# Reshaping a nanobody against a RelE/ParE family toxin

A tyrosine on one of the target's helices lay at the centre of this site, where the nanobody's CDR1 and CDR3 loops met. The target was a RelE/ParE family toxin from a type II toxin-antitoxin system of Verrucomicrobiae. All structures were computer models, and effects on binding were predicted from them, not measured.

Target sequence: MAASVIFHHLVQKDVNGVLRYYADEVVEALAGLFYNALLRSVDRALTNPQHFHFLRDPVRRANIPKFPYHFLYRETPHGIRILVLRHHKRHPLFGMRRK

Starting nanobody, numbered sequentially along its chain: QWQLVESGGGLVQAGGSLRLSCTASGFFFDVLIVGWYRQTAGNEREWVAAINPGGDTNYADSVKGRFTISRDNAKNTVYLQMNSLKPEDTAVYYCAARVGYGFNFRGNYDYWGQGTPVTVSS

That tyrosine, target Tyr35, was surrounded by binder Phe27, Phe28, Val31 and Leu32 from CDR1, and Val99 and Tyr111 from CDR3. Nearby, the target offered nonpolar surface at Phe7, Val15, Leu19 and Leu39, and polar partners at Gln12, Glu28 and Asn36. Each mutant was made from the working design, the best binder up to that point.

## Phe28 to Val, Asp30 to Gly and Arg98 to Lys

With Val28 and Gly30 in CDR1 and Lys98 in CDR3, predicted affinity increased greatly, and this became the working design. Val28 covered less surface than phenylalanine but still touched target Phe7, Gln12 and Val15 and kept the backbone hydrogen bond to Tyr35. Gly30 gave up a hydrogen bond to target Gln12, and Lys98 a salt bridge to target Glu28. Meanwhile, binder Val99 reached target Leu19, and binder Gln1 gained a backbone hydrogen bond to target Asp43. The nanobody may have settled more comfortably, though no single change could be credited.

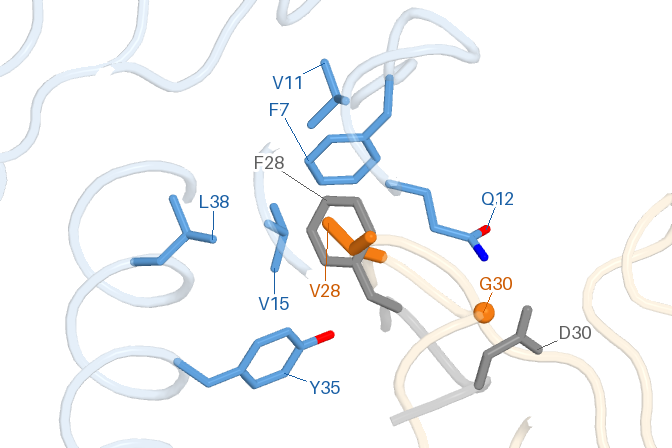
Phe28 to Val and Asp30 to Gly near target Phe7, Gln12 and Tyr35, with old side chains gray, new ones orange and target residues blue. Throughout, dashed lines are the polar contacts of just the one model drawn; the discussion ignores those that don't recur across predictions.

## Gly26 to Asn

Changing CDR1 Gly26 to Asn improved predicted binding and was carried forward. Glycine had only grazed target Phe7 and Leu39, whereas asparagine rested against target Val5 and hydrogen-bonded to its backbone. An amide suits the exposed backbone of a strand, which probably explained the gain.

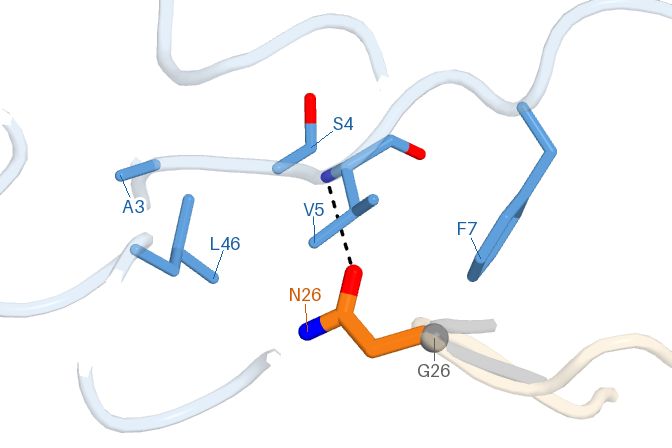
Gly26 to Asn beside target Ser4, Val5 and Phe7.

## Tyr101 to Phe, Phe103 to Arg and Asp110 to Thr

The CDR3 combination of Phe101, Arg103 and Thr110 increased predicted affinity and joined the working design. Tyr101 had been hydrogen-bonded to target Asn16. Without its hydroxyl, the ring lay against target Leu19, Arg20, Ala23, Glu28 and Ala31, with a backbone hydrogen bond to Glu28. Binder Asn104 also bonded to Glu28, and binder Val99 gained contact with target Ala31 and Gly32. Positions 103 and 110 made no steady contact before or after, so Phe101 was the likeliest contributor, although it was not tested alone.

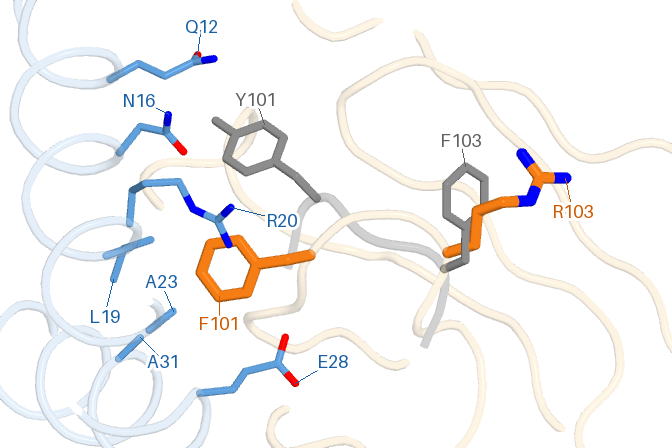
Tyr101 to Phe and Phe103 to Arg, with target Asn16, Leu19, Ala23 and Glu28.

## Phe27 to Trp, Val28 to Leu and Asn104 to His

Introducing Trp27, Leu28 and His104 sharply reduced predicted binding, and the mutant was dropped. Trp27 kept phenylalanine's partners, but Leu28 no longer packed against target Tyr35, and His104 lost the hydrogen bond to target Glu28. The added bulk apparently brought nothing in return.

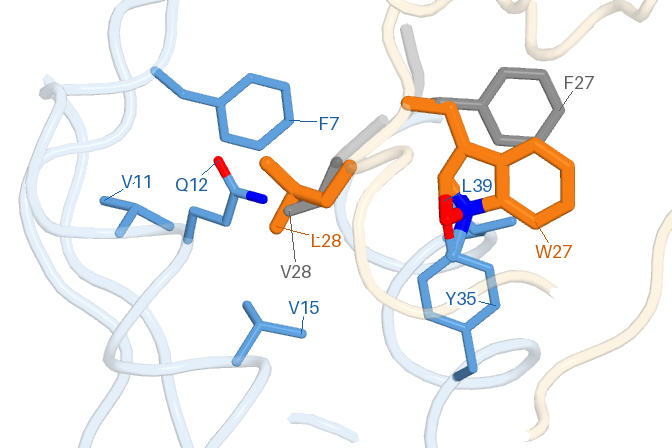
Phe27 to Trp and Val28 to Leu near target Phe7, Tyr35 and Leu39.

## Asn26 to Gly, Val31 to Pro and Thr110 to Asp

Restoring Gly26 and Asp110 while adding Pro31 was expected to hurt badly, so the working design stood. Glycine forfeited the bond to target Val5. Binder Val31 had touched target Val15, Asn16, Leu19 and Tyr35, but proline reached only Leu19. Either loss in CDR1 could have mattered.

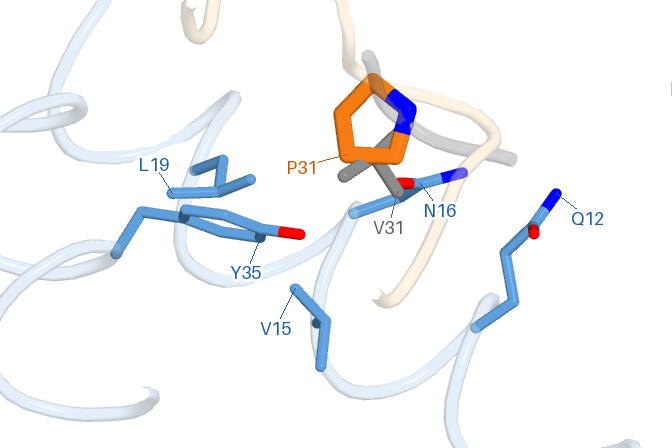
Val31 to Pro with target Val15, Asn16, Leu19 and Tyr35.

## Phe27 to Ile, Gly30 to Tyr and Tyr111 to Gln

The mutant carrying Ile27, Tyr30 and Gln111 had much lower predicted affinity and was discarded. It could not be placed reliably on the target, leaving its contacts unknown. Removing the Phe27 and Tyr111 rings, which had covered target Tyr35 and Leu39, was a plausible cause.

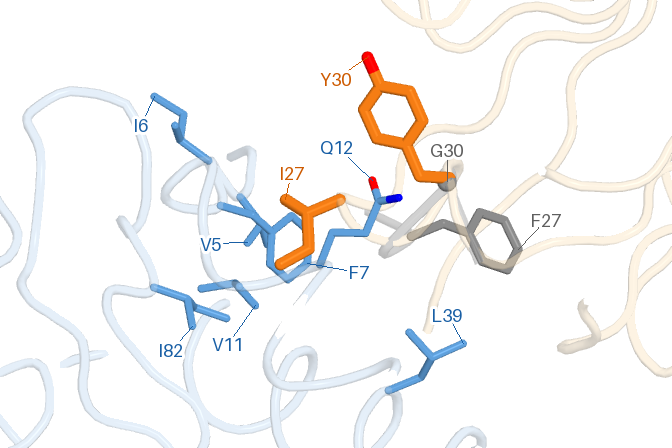
Phe27 to Ile and Gly30 to Tyr, laid onto the earlier design's pose, near target Phe7, Gln12 and Leu39.

## Asn26 to Ile, Leu32 to Trp and Tyr111 to Asn

With Ile26, Trp32 and Asn111, predicted binding fell steeply, and none was kept. No trustworthy arrangement of the complex emerged. Isoleucine lacked the amide that had bonded to target Val5, and the other changes replaced residues resting on target Tyr35, but their effects could not be separated.

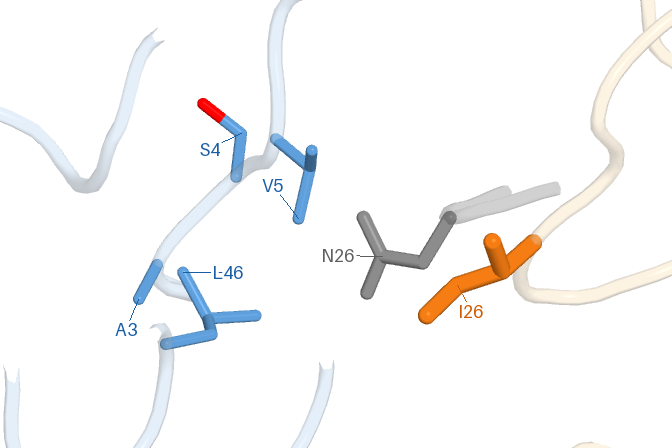
Asn26 to Ile beside target Ala3, Ser4 and Val5.

## Val28 to Phe

Returning Val28 to Phe on its own greatly decreased predicted affinity, so valine stayed. The ring added contact with target Val11, but the backbone hydrogen bond to Tyr35 vanished, as did the bonds from binder Asn26 to target Val5 and binder Asn104 to target Glu28. A larger side chain could evidently touch more surface while unsettling contacts elsewhere.

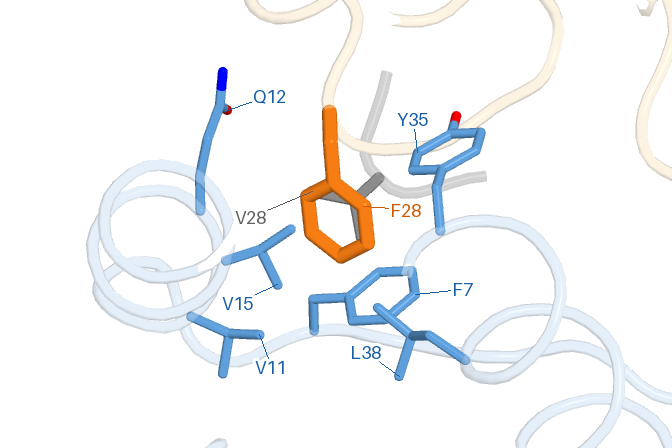
Val28 to Phe among target Phe7, Val11, Val15 and Tyr35.

## Phe27 to Gln, Phe101 to Leu and Asn104 to Arg

Together, Gln27, Leu101 and Arg104 were expected to hurt severely and were rejected. The modelled placement was too uncertain to interpret. The changes removed the rings that had met target Tyr35 and Leu19, along with the amide bonded to target Glu28, so both loops may have suffered.

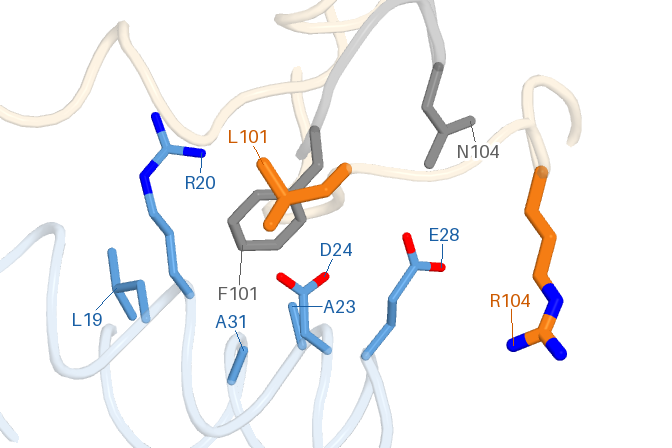
Phe101 to Leu and Asn104 to Arg near target Leu19, Ala23 and Glu28.

## Phe27 to His

The single change of Phe27 to His strongly reduced predicted binding and was not retained. Histidine hydrogen-bonded to target Tyr35 but lost phenylalanine's packing against Tyr35 and Leu39. Binder Val99 also slipped off target Ala31 and Gly32. A new hydrogen bond seemed a poor trade for covering this nonpolar patch.

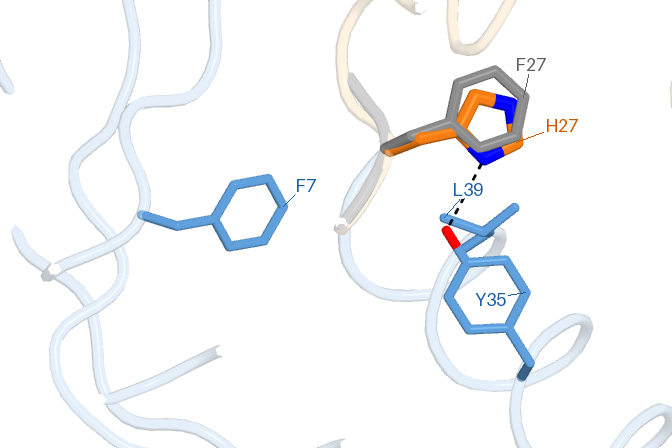
Phe27 to His with target Phe7, Tyr35 and Leu39.

## Asn26 to Gly, Val28 to Phe and Gly30 to Asp

Bringing back Gly26, Phe28 and Asp30, the original CDR1, caused a large decrease in predicted affinity, and the revised loop stayed. The bond to target Val5 disappeared, and Asp30 did not recover its bond to target Gln12. Binder Asn104 again lost its bond to target Glu28. Phe28 kept its backbone bond to target Tyr35 this time, suggesting that this bond alone was insufficient.

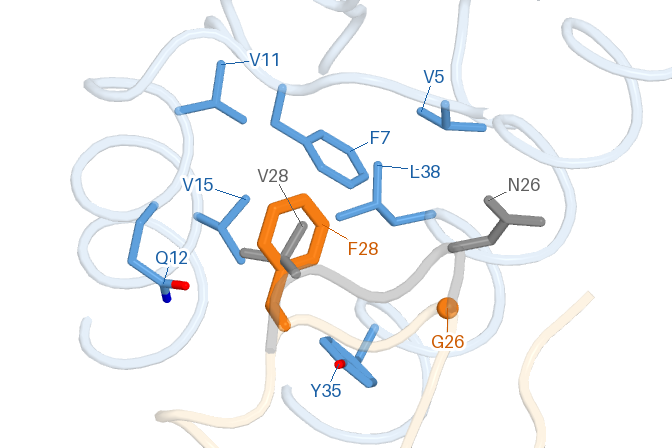
Val28 to Phe and Asn26 to Gly near target Val5, Phe7 and Tyr35.

## Val28 to Leu, Gly100 to Tyr and Tyr111 to Leu

Combining Leu28, Tyr100 and Leu111 left predicted binding much reduced, and the mutant was set aside. Leu28 touched target Val11 but stopped packing against Gln12 and Tyr35, while Tyr100 in CDR3 merely brushed target Arg20. Leu111 held none of tyrosine's contacts with target Tyr35, Asn36 and Leu39. Binder Phe27 also left Tyr35, thinning the centre of the interface.

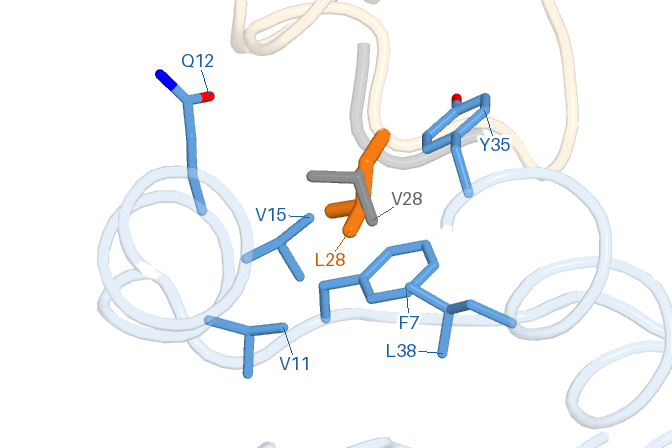
Val28 to Leu among target Phe7, Val11, Gln12 and Tyr35.

## Phe27 to Ala, Phe101 to Leu and Tyr111 to Asp

Substituting Ala27, Leu101 and Asp111 decreased predicted affinity sharply, leaving the working design in place. No dependable binding geometry was found. Each change removed an aromatic ring from the interface, and neither tiny alanine nor charged aspartate was likely to cover target Tyr35 and Leu39 well.

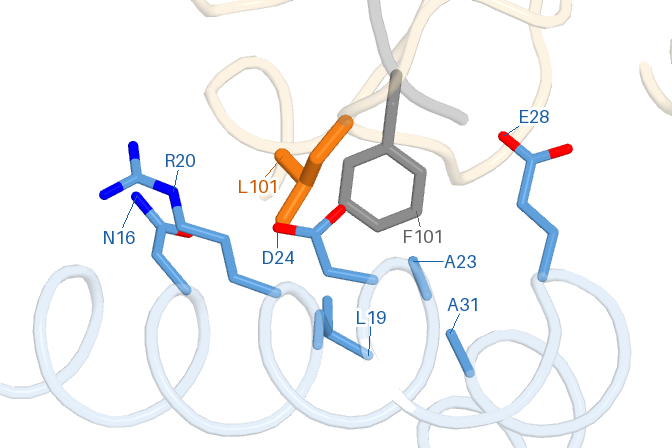
Phe101 to Leu with target Leu19, Arg20, Ala23 and Ala31.

## Val31 to Tyr, Gly100 to Arg and Phe101 to Tyr

The set of Tyr31, Arg100 and Tyr101 was expected to hurt greatly and went no further. Tyr31 lost valine's contacts with target Val15 and Tyr35. Arg100 hardly reached target Glu28, despite their opposite charges. Tyr101 retained only Glu28 among phenylalanine's target partners, perhaps because its hydroxyl suited the nonpolar surface poorly.

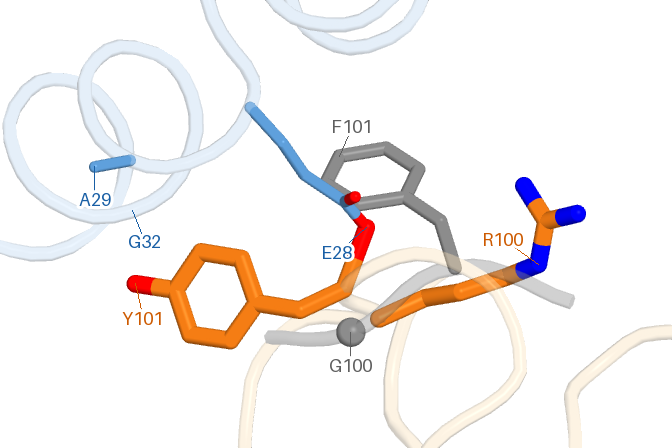
Phe101 to Tyr and Gly100 to Arg near target Glu28, Ala29 and Gly32, with the old binder laid onto the new pose.

## Tyr111 to Leu

Changing only Tyr111 to Leu greatly reduced predicted binding, so tyrosine remained. Its ring had lain against target Tyr35 and Leu39, and it had hydrogen-bonded to target Asn36. The mutant's position on the target was uncertain, but the result suggested that hydrophobicity alone could not replace that combination.

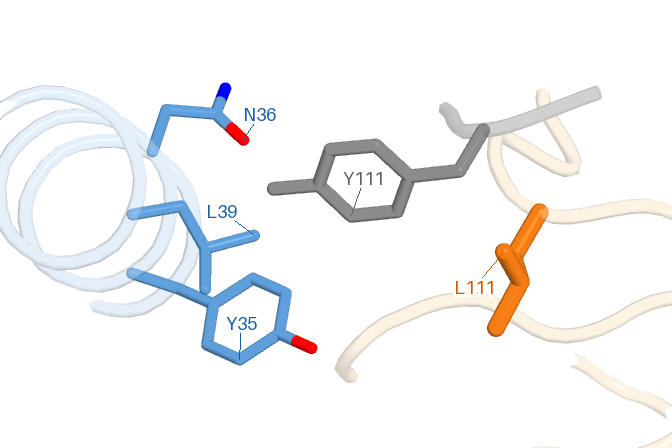
Tyr111 to Leu beside target Tyr35, Asn36 and Leu39.

## Asn26 to Tyr, Gly30 to Ala and Phe101 to His

With Tyr26, Ala30 and His101, predicted affinity decreased steeply, and the changes were abandoned. Tyr26 touched target Val5 and Val42 without asparagine's hydrogen bond, and Ala30 met target Gln12. The more polar His101 kept the backbone bond to target Glu28 but packed only against Ala23. The new contacts apparently failed to offset the losses.

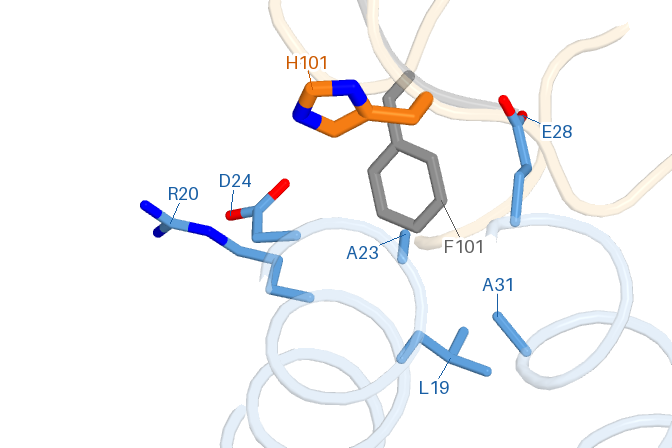
Phe101 to His with target Leu19, Ala23 and Glu28.

## Val99 to Tyr, Phe101 to Asp and Tyr111 to Trp

Placing Tyr99, Asp101 and Trp111 in CDR3 heavily reduced predicted binding, and none was adopted. Tyr99 kept valine's partners. Asp101 lost the ring's packing and brought a negative charge close to target Glu28, probably causing repulsion. Trp111 still covered target Tyr35 and Leu39 but made no hydrogen bond to Asn36.

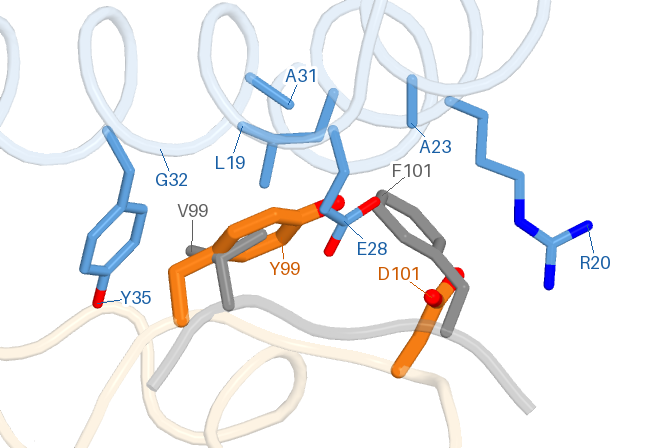
Val99 to Tyr and Phe101 to Asp near target Leu19, Glu28 and Tyr35.

## Val28 to Tyr, Val31 to Arg and Tyr111 to Ile

The mutant with Tyr28, Arg31 and Ile111 showed far lower predicted affinity and was also discarded. Its contacts could not be assigned with confidence. Large residues replacing the CDR1 valines may have crowded target Val15 and Tyr35, while isoleucine could not supply tyrosine's bond to target Asn36.

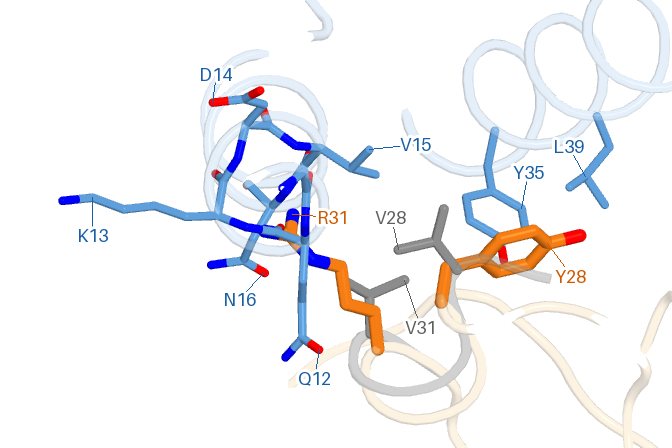
Val28 to Tyr and Val31 to Arg, laid onto the earlier design's pose, near target Gln12, Val15 and Tyr35.

## What the predictions favored

The best design was the one formed by the third mutant, with predicted binding far better than at the start. It carried Gly26 to Asn, Phe28 to Val, Asp30 to Gly, Arg98 to Lys, Tyr101 to Phe, Phe103 to Arg and Asp110 to Thr.

Final sequence: QWQLVESGGGLVQAGGSLRLSCTASNFVFGVLIVGWYRQTAGNEREWVAAINPGGDTNYADSVKGRFTISRDNAKNTVYLQMNSLKPEDTAVYYCAAKVGFGRNFRGNYTYWGQGTPVTVSS

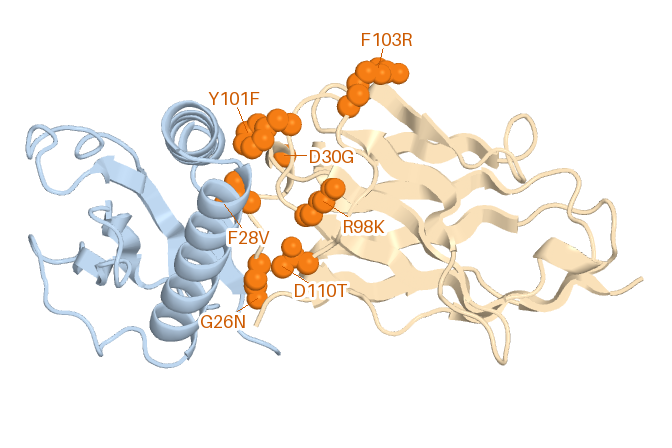
The final complex, with the target pale blue, the binder pale orange and side chains differing from the start as orange spheres.

The predictions favored aromatic cover over target Tyr35 and Leu39, supplied by binder Phe27 and Tyr111, with the latter also bonding to target Asn36. They preferred a compact valine at binder position 28, against target Phe7, Gln12 and Val15, and an asparagine at 26 to bond with the backbone of target Val5. Single changes supported each of these choices.

Less directly, combined changes favored a small nonpolar residue at binder position 31, phenylalanine at 101 over target Leu19, Ala23 and Ala31, and asparagine at 104 to bond with target Glu28. Binder Leu32 and Val99 completed the packing around target Tyr35. The predictions argued against polar side chains at binder positions 27 and 101, extra bulk at 28 and 31, negative charge beside target Glu28, and replacing binder Tyr111.